Binder design against the MDMPI C-terminal domain-containing protein of Pelomonas saccharophila

Target sequence: MPSESRGLGFMLVNERDVPPVEEQPDMKVQSWRLVRLPCGDRHLVTLRNGGIARVTSAVESVDLASRTVTTTSGRLYSLLAPPEAGQLERGVLQAAAAQLLGRTDTLDVSDATWEEMIRRVAT

Starting binder sequence: SEKKEKEVARQIMAFLAQLRGFLELLVEEIEDEEEAKRKLEEWYEELVKFFKKFIRELSKESGIDIKLDEEKIRRAVDEIFEEVLRRYRRRRSQ

This is the structural model for those sequences.
Amino acid sequence: MPSESRGLGFMLVNERDVPPVEEQPDMKVQSWRLVRLPCGDRHLVTLRNGGIARVTSAVESVDLASRTVTTTSGRLYSLLAPPEAGQLERGVLQAAAAQLLGRTDTLDVSDATWEEMIRRVAT
Amino acid sequence: SEKKEKEVARQIMAFLAQLRGFLELLVEEIEDEEEAKRKLEEWYEELVKFFKKFIRELSKESGIDIKLDEEKIRRAVDEIFEEVLRRYRRRRSQ
Repeated sequence: MPSESRGLGFMLVNERDVPPVEEQPDMKVQSWRLVRLPCGDRHLVTLRNGGIARVTSAVESVDLASRTVTTTSGRLYSLLAPPEAGQLERGVLQAAAAQLLGRTDTLDVSDATWEEMIRRVAT
Repeated sequence: SEKKEKEVARQIMAFLAQLRGFLELLVEEIEDEEEAKRKLEEWYEELVKFFKKFIRELSKESGIDIKLDEEKIRRAVDEIFEEVLRRYRRRRSQ
């Protein structure tokens, strides 16, 4: 079963113990990339526990000054570091985004977004 | 604690599946088997380091002392390489 096999290979985020937004409305992320779909929706992709990739619901807003991302779930993600630059980690995040979103036509907008955030703070 | 241990095992399985998937994508377009092997081997030590980091962080989060020493981690990476190459050969024989 190709989809089941592919799902097993990329079953990176299957929520089982993620707290409700009310209990954990804010998450701090160290390892992340941001991808944009052709429709314009963006999704944050993060590494949890240093190794498990997770794709968020669609990004609703980005606060450039505070370096935070809010998703349609209402959860807020604080970006503690520049976009993930490690070769292996980037590859894992890109594979996870492609698999979990079911698409390969995403555009990585991480560096452009981060540069805008840095420009904002430096002024 | 049995619930936490099952959760830890599930996360380890998900991590292994993730690594296999990444490696399969890495070699997907490579036509020469020896080049594919070389590409995988280039990543070997980085994969071991990544795996060790994952286990360390998972142990911290779960509070469970995960008994996966470096020897076992390397064996797991070896097994993933073998599986990736086995599937690679199967695809090329079609």

Every structure and outcome here is a computed prediction, not a measurement.

Step 1. Problem: What does the replacement Ala17Asn do in the binder's first helix? Solution: It is predicted to be harmless, and the starting design remains the reference, the best so far. Ala17 only grazes target Leu8 and Gly9. The pose shifts, and asparagine grazes target Phe10 instead, so this marginal position seems to tolerate a polar group.

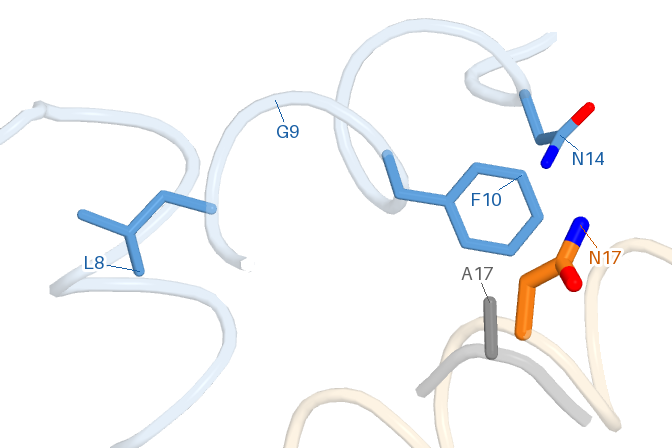
Ala17Asn beside target Leu8, Gly9 and Phe10, with the old side chain gray, the new one orange and target residues blue. Each close-up shows one of several predicted models, with close polar atoms joined by dashes; only those that persist from model to model count as bonds in the text.

Step 2. Problem: How does Glu7Ser/Phe22Ile, both in helix 1, compare? Solution: It ranks worse and is dropped. Glu7 lies near the like-charged target Asp17, while Phe22 rests on target Leu88, Gly91 and Val92. The variant has no reliable pose. Isoleucine may cover that nonpolar surface less well than a ring, but neither replacement is tested alone.

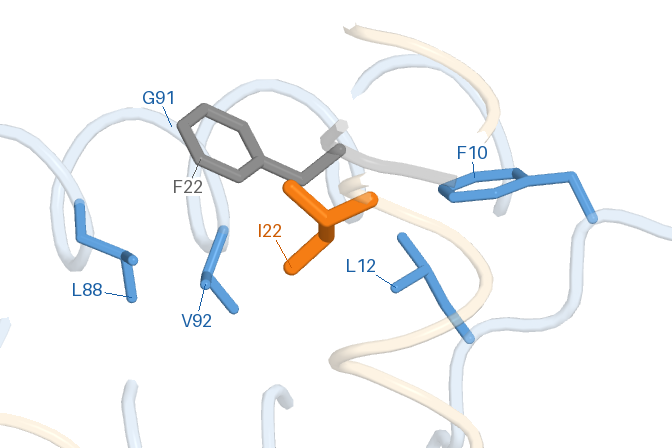
Phe22Ile with target Leu88, Gly91 and Val92.

Step 3. Problem: Does Arg10Ser in helix 1 matter? Solution: Predicted affinity holds steady, so the reference stands. Neither side chain touches the target consistently, which probably explains the tolerance, although the pose moves.

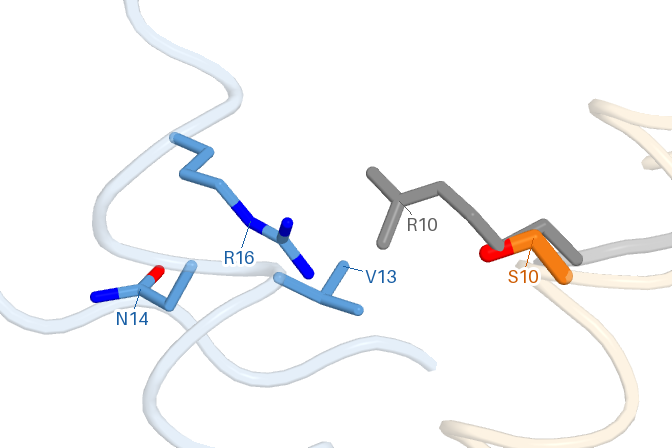
Arg10Ser with target Val13, Asn14 and Arg16.

Step 4. Problem: What follows from Gln18Met/Glu46Thr, in helices 1 and 2? Solution: The calculation strongly disfavors the pair, which is discarded. Gln18 hydrogen-bonds to the backbone of target Gly51 and Ala53, whereas Glu46 merely brushes target Leu88. The variant cannot be placed with confidence. Methionine's inability to make those bonds is a plausible cause, though Thr46 may contribute.

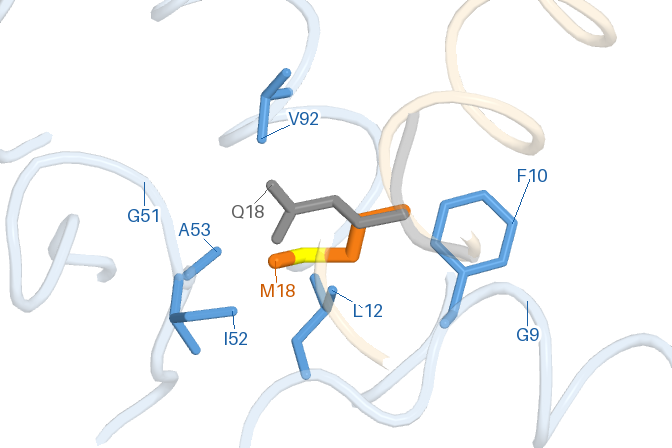
Gln18Met, laid onto the reference pose, with target Gly51, Ile52 and Ala53.

Step 5. Problem: How does Leu25Tyr/Glu57Thr, in helices 1 and 2, fare? Solution: It ranks better and becomes the reference. Leu25 touches target Ala95, and the larger tyrosine extends to Ala98. Thr57 lies against target Asn49 as glutamate did, while binder Glu61 loses its hydrogen bond to that residue. A ring spreading over small alanines could explain the gain, but the two replacements are not separated.

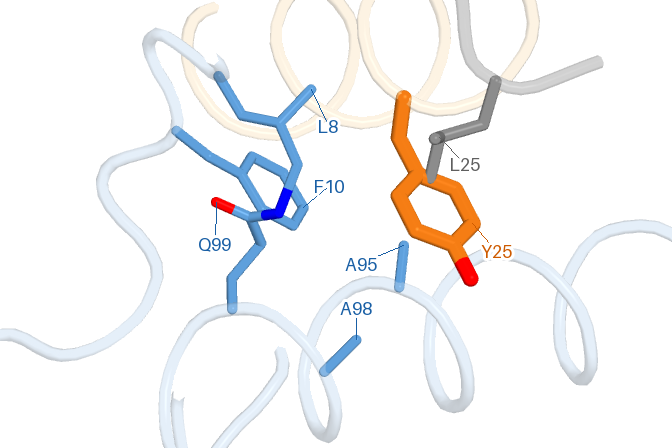
Leu25Tyr with target Ala95, Ala98 and Gln99.

Step 6. Problem: What is the effect of Phe50Leu in helix 2? Solution: Predicted affinity falls sharply, and Phe50 stays. In the starting complex, its ring nestles among target Leu47, Gly51, Leu88, Glu89 and Val92. Leucine yields no dependable pose, suggesting that this site needs the ring's size or shape as well as hydrophobicity.

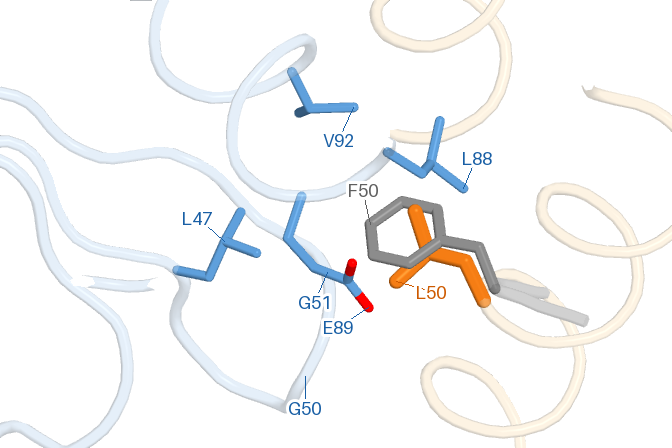
Phe50Leu with target Leu47, Gly51, Leu88, Glu89 and Val92.

Step 7. Problem: Where does Glu7Gln/Gln18His, both in helix 1, rank? Solution: It ranks far worse and is set aside. Gln7 removes the like-charge pairing with target Asp17 and makes no lasting contact. His18 keeps the backbone bond to target Ala53 and reaches Val13, but loses the Gly51 bond and the Val92 contact. Its rigid ring may fit poorly against the target strand, though Gln7 could share responsibility.

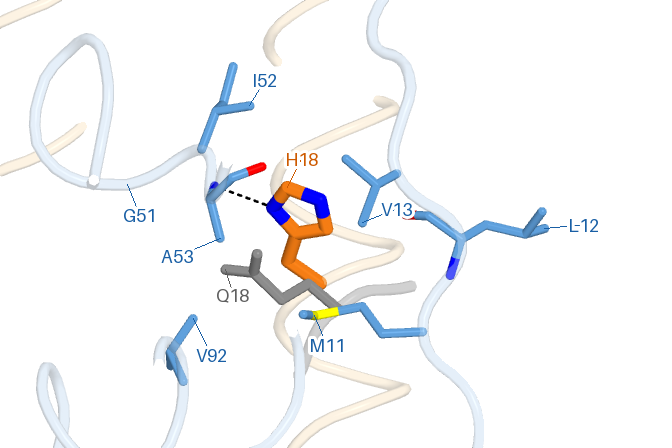
Gln18His with target Val13, Gly51, Ala53 and Val92.

Step 8. Problem: What does Gln11Ser do in helix 1? Solution: The calculation is indifferent, and the reference is unchanged. Gln11 hydrogen-bonds to target Asn49, while the shorter serine only skims target Ile52. That bond appears dispensable, or its loss is offset as binder Glu7 leaves the vicinity of target Asp17.

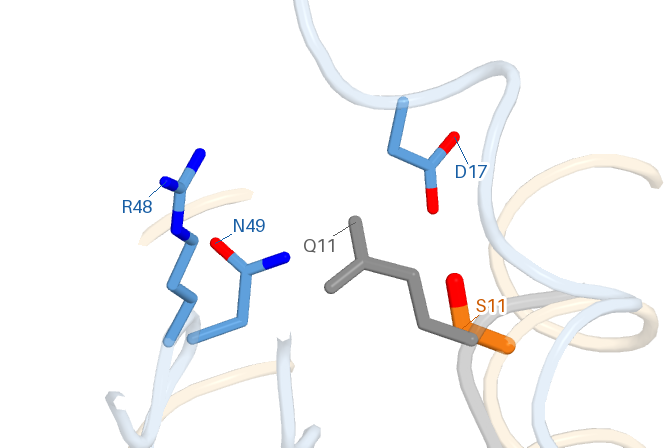
Gln11Ser with target Asp17, Arg48 and Asn49.

Step 9. Problem: How is Leu47Lys in helix 2 received? Solution: It is predicted to be very harmful and is not kept. Binder Leu47 sits against target Leu88, and with lysine the binding pose becomes uncertain. A charge is probably costly in this hydrophobic contact.

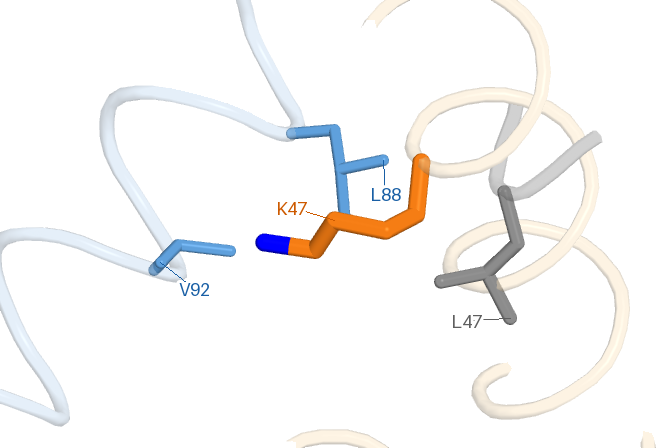
Leu47Lys, laid onto the reference pose, with target Leu88 and Val92.

Step 10. Problem: What about Gln11Asp in helix 1? Solution: Predicted affinity rises, making this the new reference. Aspartate preserves the hydrogen bond to target Asn49 and adds a salt bridge to target Arg48. Elsewhere, binder Phe22 gains contact with target Ala95, and binder Tyr25 with target Gln99. Since neutral serine makes no difference here, the negative charge is the likely benefit.

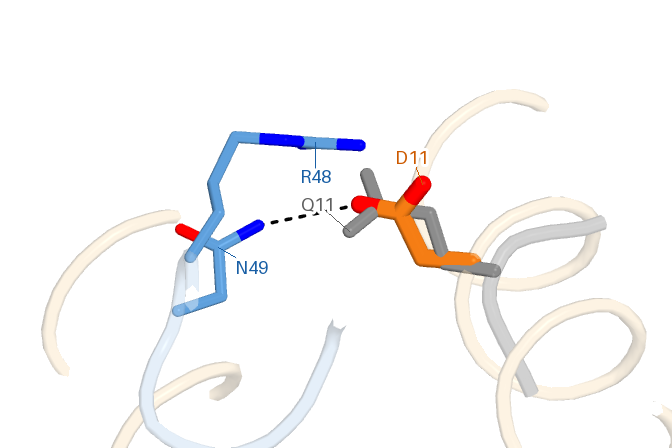
Gln11Asp with target Arg48 and Asn49.

Step 11. Problem: How does Gln18Ser in helix 1 compare? Solution: It is favored by the calculation and carried forward. Serine keeps the backbone bond to target Ala53, giving up glutamine's Gly51 bond and its packing on target Phe10, Ile52 and Ala53. The pose shifts: binder Ala14 meets target Ile52, and binder Tyr25 hydrogen-bonds to target Gln94. A small polar residue may let the helix settle better than the bulkier glutamine, methionine or histidine.

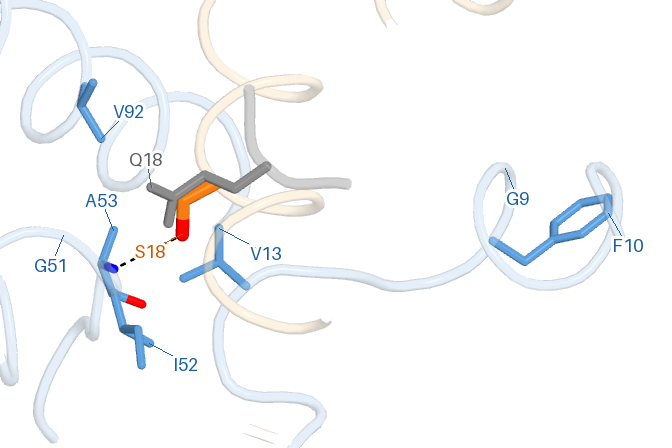
Gln18Ser with target Phe10, Gly51, Ile52 and Ala53.

Step 12. Problem: Does Glu29Asp, in the loop after helix 1, change anything? Solution: It ranks about level, so Glu29 is retained. The shorter aspartate loses the salt bridge to target Arg103 as the pose shifts, suggesting that this peripheral pairing contributes little.

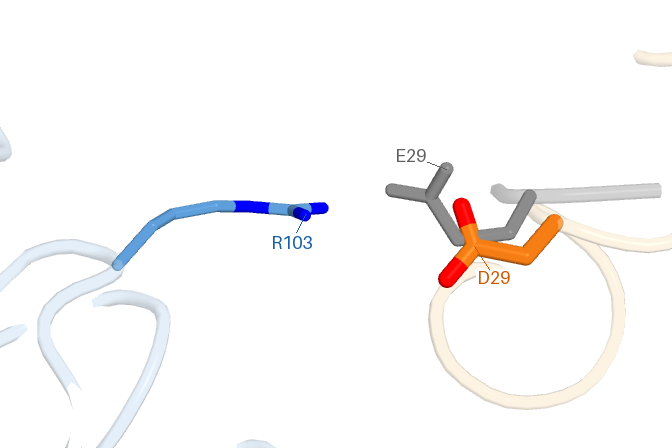
Glu29Asp with target Arg103.

Step 13. Problem: What results from Ala14Phe/Phe54Asp, in helices 1 and 2? Solution: The pair is strongly disfavored by the calculation and is abandoned. Ala14 touches target Ile52, and Phe54 covers target Asn49, Gly51 and Ile52. No trustworthy pose emerges for the variant. Crowding at position 14, exchanging a ring for a charge at 54, or both could be responsible.

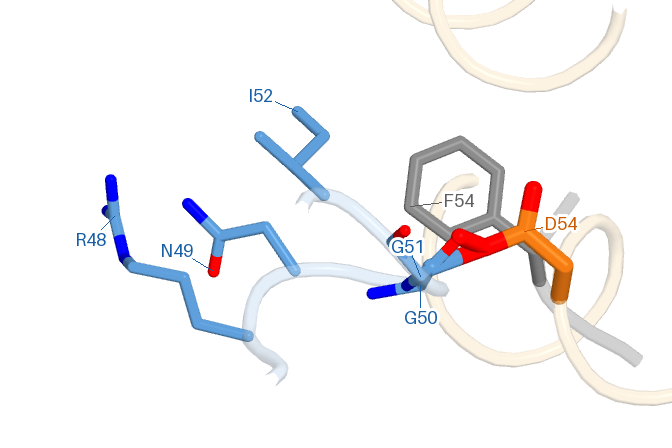
Phe54Asp with target Asn49, Gly51 and Ile52.

Step 14. Problem: How does Met13Gln/Gly21Val, both in helix 1, fare? Solution: It is predicted to be helpful and takes over as the reference. Met13 brushes target Met11, and Gln13 has no steady partner. Gly21 scarcely reaches target Ala95, whereas valine fits against target Val13, Ala95 and Gln99. Binder Glu7 also gains a salt bridge to target Arg16. Filling the space beside glycine is the likelier explanation, though valine is never tested alone.

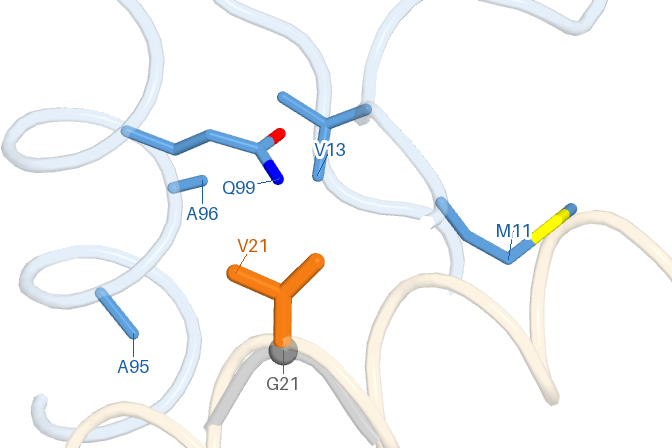
Gly21Val with target Val13, Ala95 and Gln99.

Step 15. Problem: What does Glu28Asp do at the end of helix 1? Solution: It is predicted to be harmless, without displacing the reference. Aspartate loses glutamate's packing against target Arg103 but keeps the salt bridge, so either length of acid seems adequate.

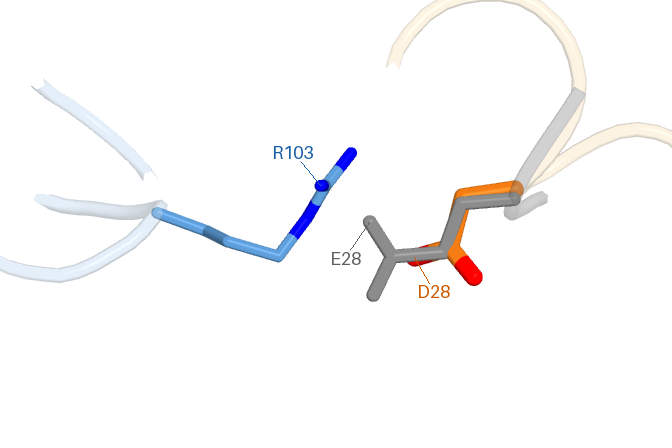
Glu28Asp with target Arg103.

Step 16. Problem: Where does Leu47Glu/Arg91Met, in helices 2 and 3, rank? Solution: It ranks much worse and is left behind. Glu47 hardly reaches target Leu88, which leucine rests on, and helix 1 loses contacts with target Arg16. Neither residue at binder position 91 engages the target consistently. Together with step 9, this suggests that position 47 tolerates neither charge, although Met91 is not ruled out.

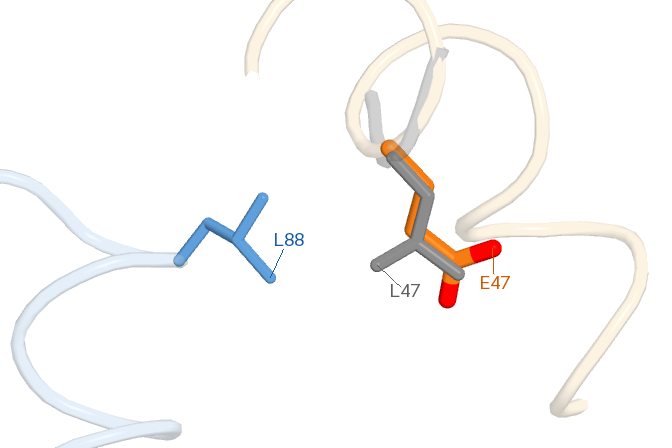
Leu47Glu with target Leu88.

The best design is the reference from step 14, carrying Gln11Asp/Met13Gln/Gln18Ser/Gly21Val/Leu25Tyr/Glu57Thr. It ranks far better than the start, and its interface is predicted with confidence.

Final binder sequence: SEKKEKEVARDIQAFLASLRVFLEYLVEEIEDEEEAKRKLEEWYEELVKFFKKFIRTLSKESGIDIKLDEEKIRRAVDEIFEEVLRRYRRRRSQ

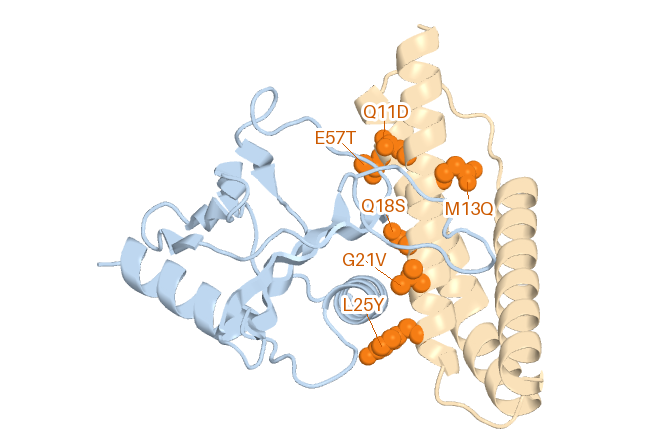
The final complex, with the target pale blue, the binder pale orange and side chains that differ from the start as orange spheres.

The predictions favor a binder that covers the target helix from Gln87 to Gln99 with hydrophobic side chains. Binder Phe22, Trp43, Leu47 and Phe50 gather around target Leu88, with the clearest evidence for an aromatic ring at 50 and a nonpolar residue at 47. Binder Val21 and Tyr25 extend this cover around target Ala95, and binder Phe54 covers target Gly51 and Ile52, though these three are supported only by paired replacements.

On the polar side, the calculations favor a small hydrogen-bonding residue at binder position 18, facing the backbone of target Ala53, and an acid at 11, which in the final design pairs with target Arg16 and Arg48. The acids at binder positions 28 and 29, near target Arg103, tolerate shortening.

The predictions argue against leucine at binder position 50 and a charge at 47. Less certainly, because each came with a second replacement, they also discourage methionine or histidine at 18, bulk at 14, and removing the rings at 22 or 54.